Fitting a minibinder to a MarR family regulator

The site on this target, a MarR family winged helix-turn-helix transcriptional regulator from Desulfuromonadales, mixes oily and aromatic side chains with charges of both signs. A binder must cover the nonpolar surface without leaving polar groups buried and unpaired.

Target sequence: MEKIERLEHLYPELLGRMGRLRALVHEGIDLTYNQYKTLLTIAASGRCSLGDLGRELEVAMSSASQMVDRLVAQGLVQRQQDADNRRQVIIRLTPRGQALIGELRRGILARYRKLLKALDPAEQEELVTAFESIARILGKVT

Starting binder, 64 residues with two helices: MIKFNYTPVEKFDFMFEILEKLFSAQLKVLQLRKKGKLTDEEAEEEFKEQLKKAKKYMDRRINN

This is the structural model for those sequences.
Amino acid sequence: MEKIERLEHLYPELLGRMGRLRALVHEGIDLTYNQYKTLLTIAASGRCSLGDLGRELEVAMSSASQMVDRLVAQGLVQRQQDADNRRQVIIRLTPRGQALIGELRRGILARYRKLLKALDPAEQEELVTAFESIARILGKVT
Amino acid sequence: MIKFNYTPVEKFDFMFEILEKLFSAQLKVLQLRKKGKLTDEEAEEEFKEQLKKAKKYMDRRINN
């Protein structure tokens, strides 16, 4: 009970600060977060079906199709028929899409590095330790 | 079975997304309990479900 009340007071502040941090890291990217996540998900597989993409993004196939249509219209993604299963459509990045995701990865990494360098060494250690503790505790959930 | 191989920077981004979703969902449960719309038992069960979802997401995207 006492620990739950402490979290209740902490969560609104954390959510606000984490949201601002993520907005800063993704600032200037000419894609929505969902478009960015869709692109990087396709890049992570190299090639995937629309069904695979929908399952990985945890969205309905119709929503995945609409996301892909927008990225195809931007020249970042292409559809092709699966040679091994003609009823499936394979989704891949175009060369322009591959170049864009590489640029975005570098920019996001640079912004995380800049934010980390704004902390003194003791604060950097505290942040790393806090994330390690969260990962360890979530790893115990069955 | 198809595999998604994410880079370290993407995994770091996913950690923030996982935590944001978890904290937002848990805050809503706390608010409902405070308003009397959930019992202590219902709130506890919902917290456990939210932790399971966060772990499942983490396992798929970070620890795959």

Every verdict on binding here comes from a prediction, and the structures too are computed rather than measured. Each candidate makes replacements in the parent sequence, the best binder so far.

Problem 1. Could R33→K/R60→K weaken the interaction with the target?

Solution. Unlikely; predicted binding stays similar. In helix 2, K60 keeps arginine's salt bridges to target E56 and E58, so either cation seems to serve. In helix 1, K33 loses only a glancing contact with target M1 and I4. The parent sequence stays.

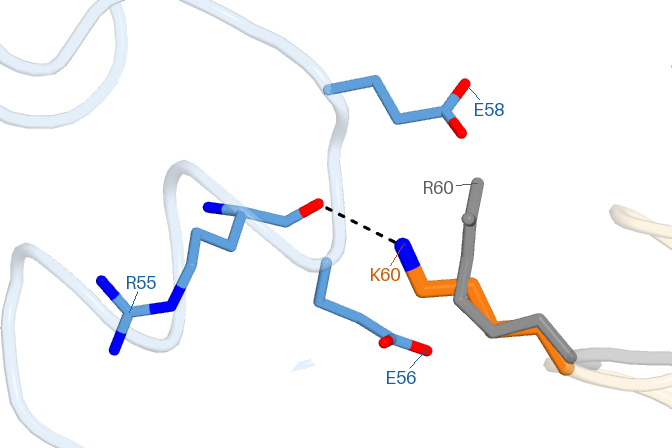
R60→K, old side chain gray and new orange, with target R55, E56 and E58 in blue. These views use one predicted model apiece and draw its polar contacts as dashes; a bond that most other predictions lack is treated as absent in the text.

Problem 2. Does the binder bind the target better with I2→L/Y6→W/K55→Y?

Solution. No, it is predicted to bind worse and is dropped. In the parent's opening loop, I2 touches target S45, C48 and D52, and Y6 hydrogen-bonds to target E56; in helix 2, K55 meets target G139 and V141. Tryptophan lacks tyrosine's hydroxyl, which may matter, but no reliable pose emerges to confirm it.

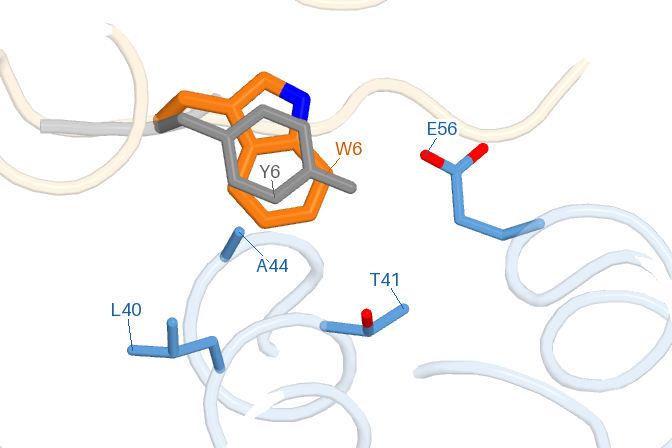
Y6→W beside target L40, T41, A44 and E56.

Problem 3. Does F4→H/Y6→R/F14→V/R33→L improve complementarity at the interface?

Solution. No, predicted binding worsens, and the parent sequence stays. Binder F4, Y6 and F14 together cover target L40, T41 and A44. Polar or smaller side chains plausibly cover this patch poorly, though the candidate's placement is uncertain.

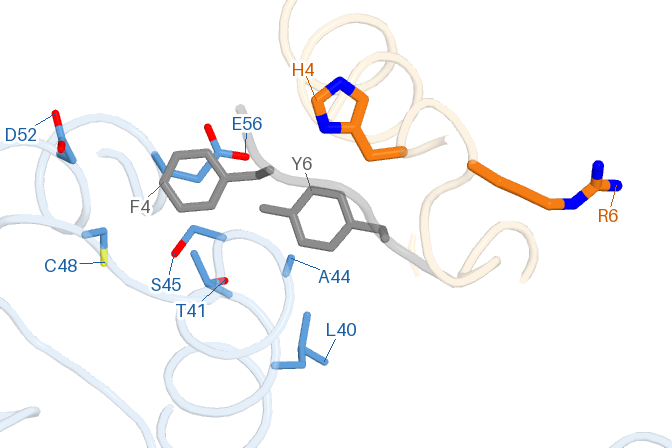
F4→H/Y6→R, overlaid on the parent's pose, near target L40, T41, A44 and E56.

Problem 4. Could F12→R/F14→K weaken the interaction?

Solution. Yes, it is expected to, and neither is kept. These helix 1 phenylalanines rest on target Y112 and L40, respectively. The new contacts cannot be assigned, but burying charges there would probably be costly.

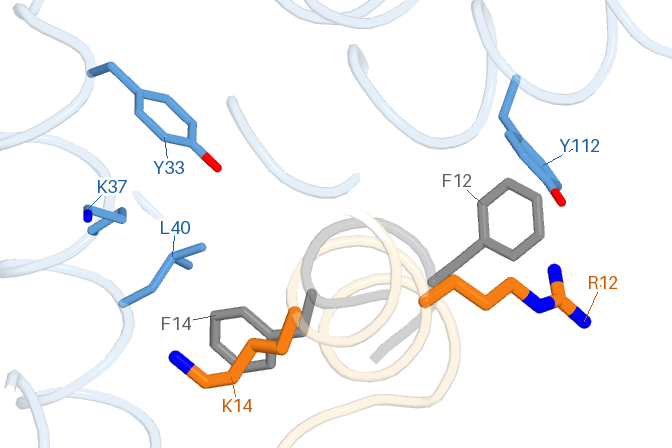
F12→R/F14→K with target Y33, K37, L40 and Y112.

Problem 5. Does the binder bind better with D13→E/F16→L?

Solution. Yes, predicted binding is better, and this becomes the parent sequence. In helix 1, the longer E13 keeps the hydrogen bonds to target H26, Y36 and Y112 and adds packing against H26. L16 holds target F131 while exchanging L21 and Y112 for M18. Either replacement could supply the gain.

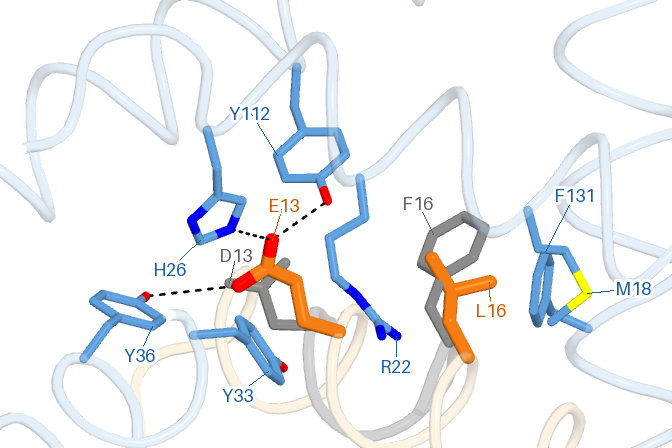
D13→E/F16→L among target M18, H26, Y36, Y112 and F131.

Problem 6. Does E44→M/R60→H improve complementarity with the target?

Solution. No, computed binding is essentially unchanged, so neither carries forward. In helix 2, M44 reaches target I4 as well as M1. H60 trades salt bridges with target E56 and E58 for a hydrogen bond to E56. Those bridges may be dispensable, or the effects may cancel.

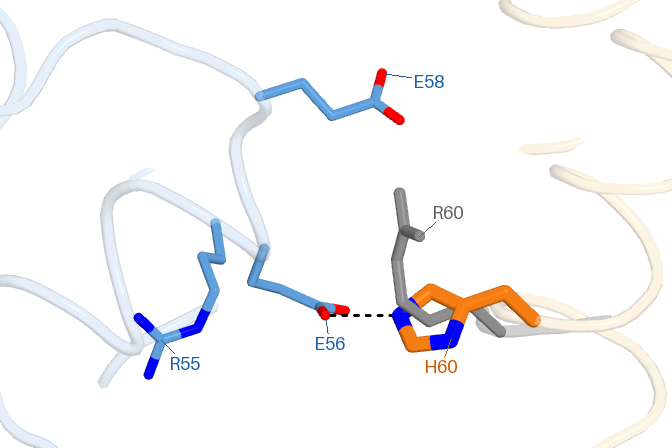
R60→H beside target R55, E56 and E58.

Problem 7. Could F14→M/E20→W weaken the interaction?

Solution. Unlikely; modelled binding stays similar, and the parent sequence stands. M14 lets go of target K37 and L40. Midway along helix 1, W20 still lies against target L15 and M18 but loses the salt bridge to R22. The contacts do not explain why these losses cost so little.

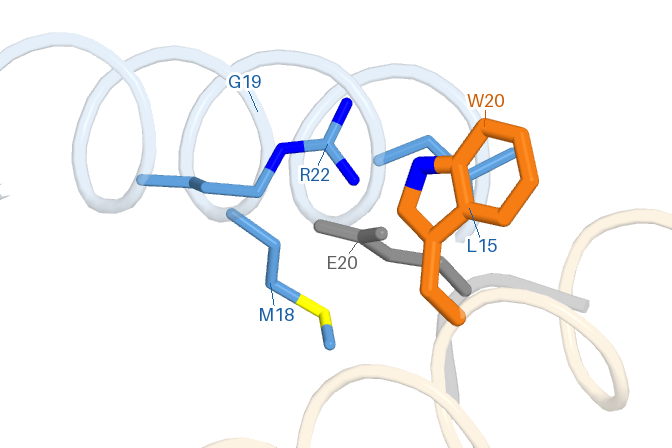
E20→W near target L15, M18 and R22.

Problem 8. Does the binder bind better with E10→M/E13→Q/K34→L/E44→F?

Solution. No, it is predicted to bind far worse and is discarded. In the parent, E10 pairs with target R105, K34 pairs with target E8, E13 hydrogen-bonds to target H26, Y36 and Y112, and E44 touches target M1. Neutralizing them together probably removes too much polar attraction, although no dependable structure results.

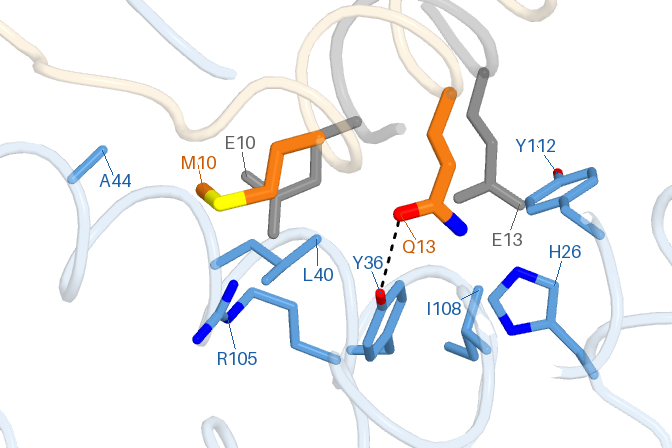
E10→M/E13→Q with target H26, Y36, L40, R105 and Y112.

Problem 9. Does E10→D/L27→Y improve complementarity at the interface?

Solution. Yes, predicted binding improves, and both helix 1 replacements are kept. The shorter D10 preserves the salt bridge to target R105 and contact with L40. Y27 covers target Y11 and P12, as leucine does, and extends to E8. The ring's reach may help, but it is not tested alone.

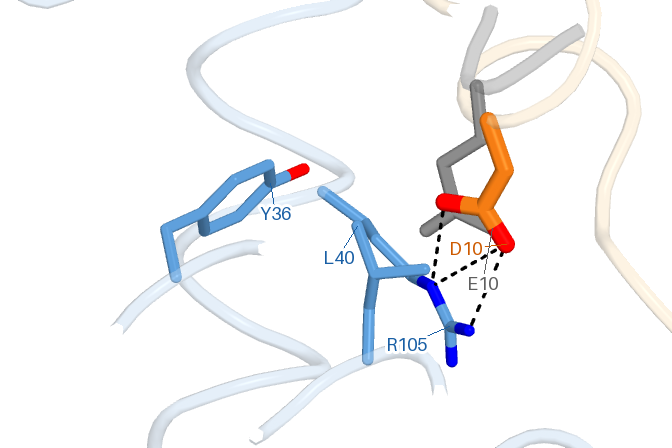
E10→D beside target Y36, L40 and R105.

Problem 10. Could I2→V/F14→N/E17→D/R61→K weaken the interaction?

Solution. Unlikely; it is predicted to strengthen it, giving a new parent sequence. N14 swaps packing against target L40 for a hydrogen bond to K37. D17 keeps the salt bridge to target K37 and gains a hydrogen bond to Y33. K61 escapes arginine's closeness to target K37 and pairs with E58, while V2 loses target S45. Better polar matching around target K37 is one plausible cause.

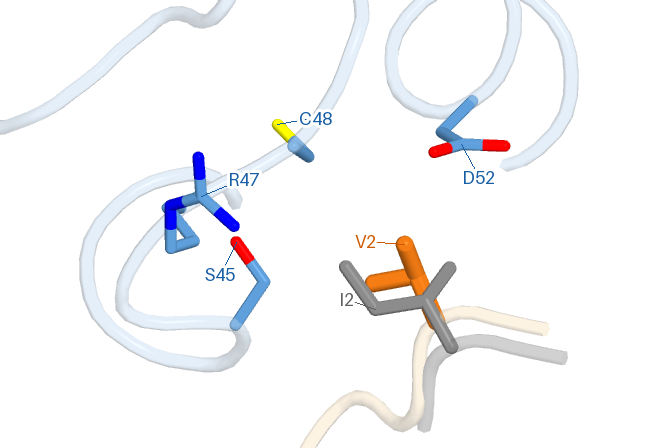
I2→V near target S45, C48 and D52.

Problem 11. Does the binder bind better with F4→D/E13→D/Y27→F/R60→K?

Solution. No, computed binding is far worse, and the parent sequence stays. F4 spans target T41, A44, S45, D52 and E56, whereas D4 touches only A44 and brings negative charge toward the target's acids. D13 loses the hydrogen bond to target Y36, K60 loses the bridge to target E58, and F27 keeps tyrosine's contacts. Losing the F4 ring is the leading suspect, though unproven.

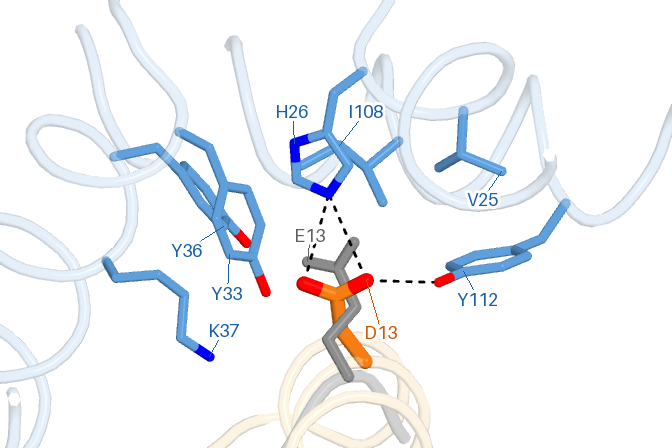
E13→D among target H26, Y36 and Y112.

Problem 12. Does F12→K/L30→V improve complementarity with the target?

Solution. No, predicted binding worsens sharply, and both are rejected. Binder F12 lies against target Y112 and F131, and L30, farther along helix 1, against target I4, L7, E8 and Y11. Adding charge at one patch and shortening the side chain at the other could spoil both, but the candidate has no trustworthy pose.

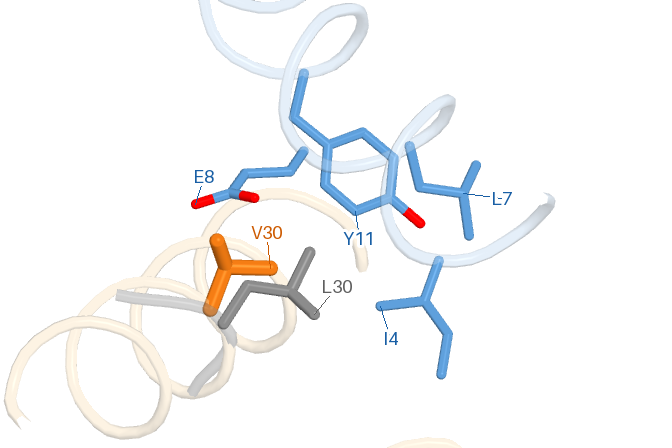
L30→V, overlaid on the parent's pose, with target I4, L7, E8 and Y11.

Problem 13. Could N5→K/N14→T/M15→A/Y27→L weaken the interaction?

Solution. Yes, weaker binding is predicted, so the parent sequence remains. K5 retains the backbone hydrogen bond to target A44, and T14 still bonds to target K37. However, A15 in helix 1 no longer reaches target F131, and L27 loses target E8, suggesting that reduced packing is the cost.

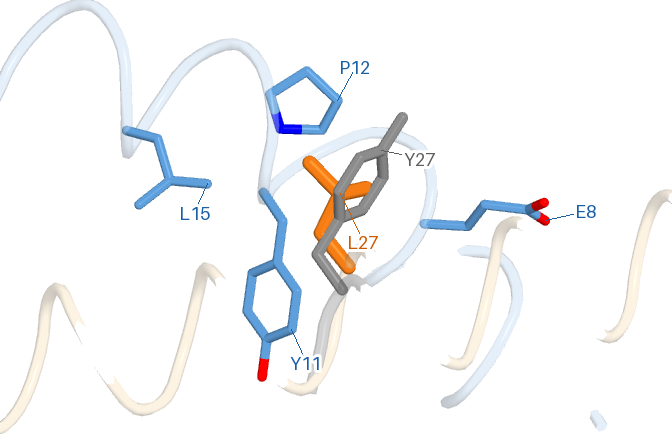
Y27→L beside target E8, Y11 and P12.

Problem 14. Does the binder bind better with N5→E/F12→D?

Solution. No, it is expected to bind far worse, and neither is kept. The complex cannot be modelled reliably. Binder N5 holds target A44 through its backbone, which glutamate could also do, so suspicion falls on a carboxylate facing target Y112 and F131. Arginine and lysine at position 12 also accompany losses, always alongside another replacement.

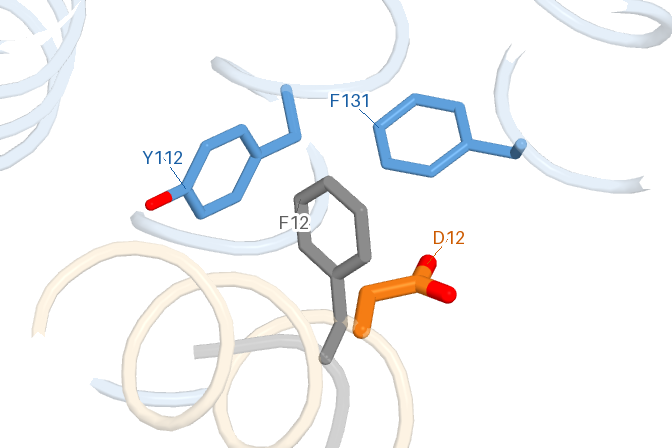
F12→D with target Y112 and F131.

Problem 15. Does A43→V/Y57→D/N63→F improve complementarity at the interface?

Solution. Yes, predicted binding improves, and all three enter the parent sequence. The contacts offer little explanation. In helix 2, V43 only grazes target I4, and D57 replaces packing against target E58 with a nearby like charge. Position 63, in the tail, makes no lasting contact either way. Binder K53 gains a salt bridge to target E58 as binder K61 loses one.

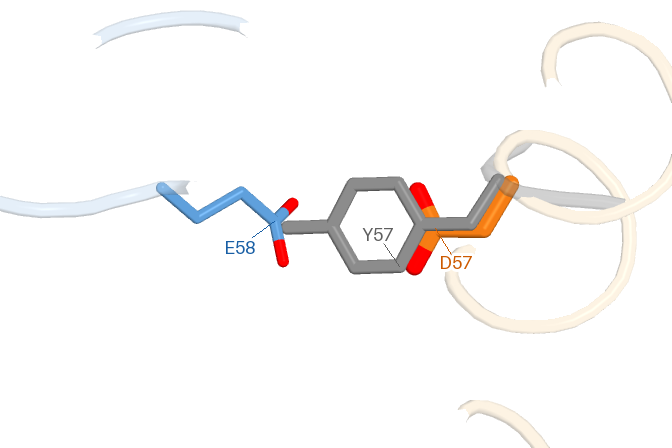
Y57→D beside target E58.

Problem 16. Could L51→M/D59→E weaken the interaction?

Solution. Unlikely; computed binding stays similar, and the parent sequence is retained. In helix 2, M51 adds target L138 to leucine's contact with V141, apparently to little effect. Position 59 has no steady target partner with either acid.

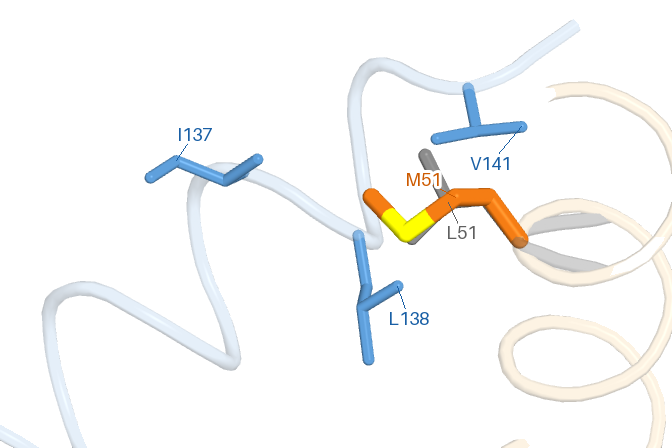
L51→M near target I137, L138 and V141.

Problem 17. Does the binder bind better with L51→F/K52→R?

Solution. No, it is predicted to bind about the same, so neither is adopted. F51 also reaches target L138, and R52 keeps contact with target V141 and T142 while adding a hydrogen bond to the T142 backbone. Extra contact at the end of the target chain seems to earn little.

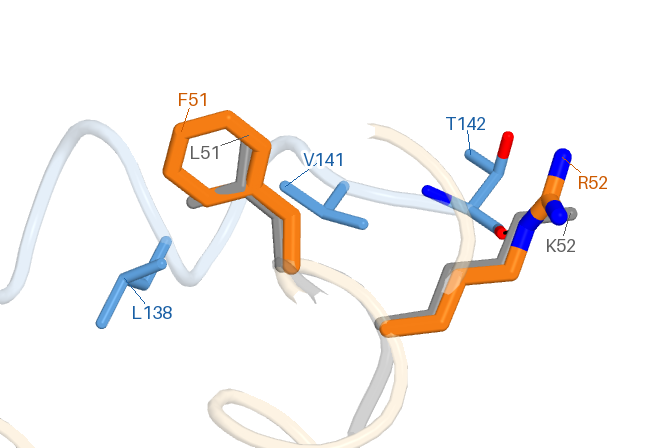
L51→F/K52→R with target L138, V141 and T142.

The best design is candidate 15, predicted to bind far better than the start. It carries I2→V/E10→D/D13→E/F14→N/F16→L/E17→D/L27→Y/A43→V/Y57→D/R61→K/N63→F.

Final sequence: MVKFNYTPVDKFENMLDILEKLFSAQYKVLQLRKKGKLTDEEVEEEFKEQLKKAKKDMDRKIFN

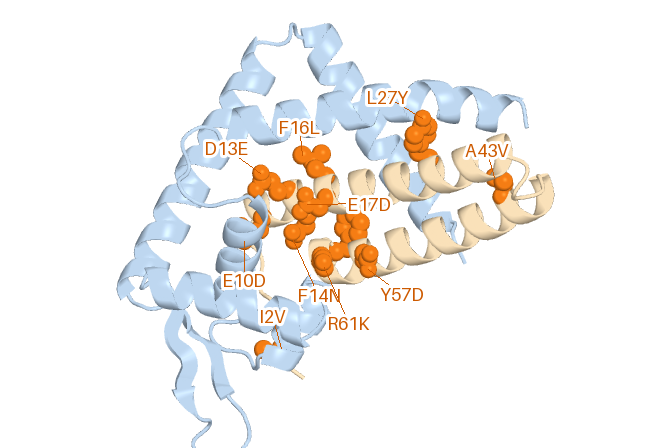
The final complex, target pale blue and binder pale orange, with side chains that differ from the start as orange spheres.

The predictions favor an interface carried by the binder's opening loop and helix 1, though grouped replacements make each position's role an inference. They favor aromatic rings at binder positions 4 and 6 around target A44, at 12 against target Y112 and F131, and at 27 over target E8, Y11 and P12. Binder M15, L16, F23 and L30 supply further nonpolar packing.

Between these patches, the favored side chains are polar: an acid at binder position 10 for target R105, glutamate at 13 for target H26, Y36 and Y112, and asparagine at 14 with aspartate at 17 for target K37. Binder positions 51, 52 and 60 appear more tolerant. The predictions argue against charge at position 12, replacing the loop's aromatics with polar or charged residues, trimming the packing side chains at 15, 27 and 30, and neutralizing several paired charges at once.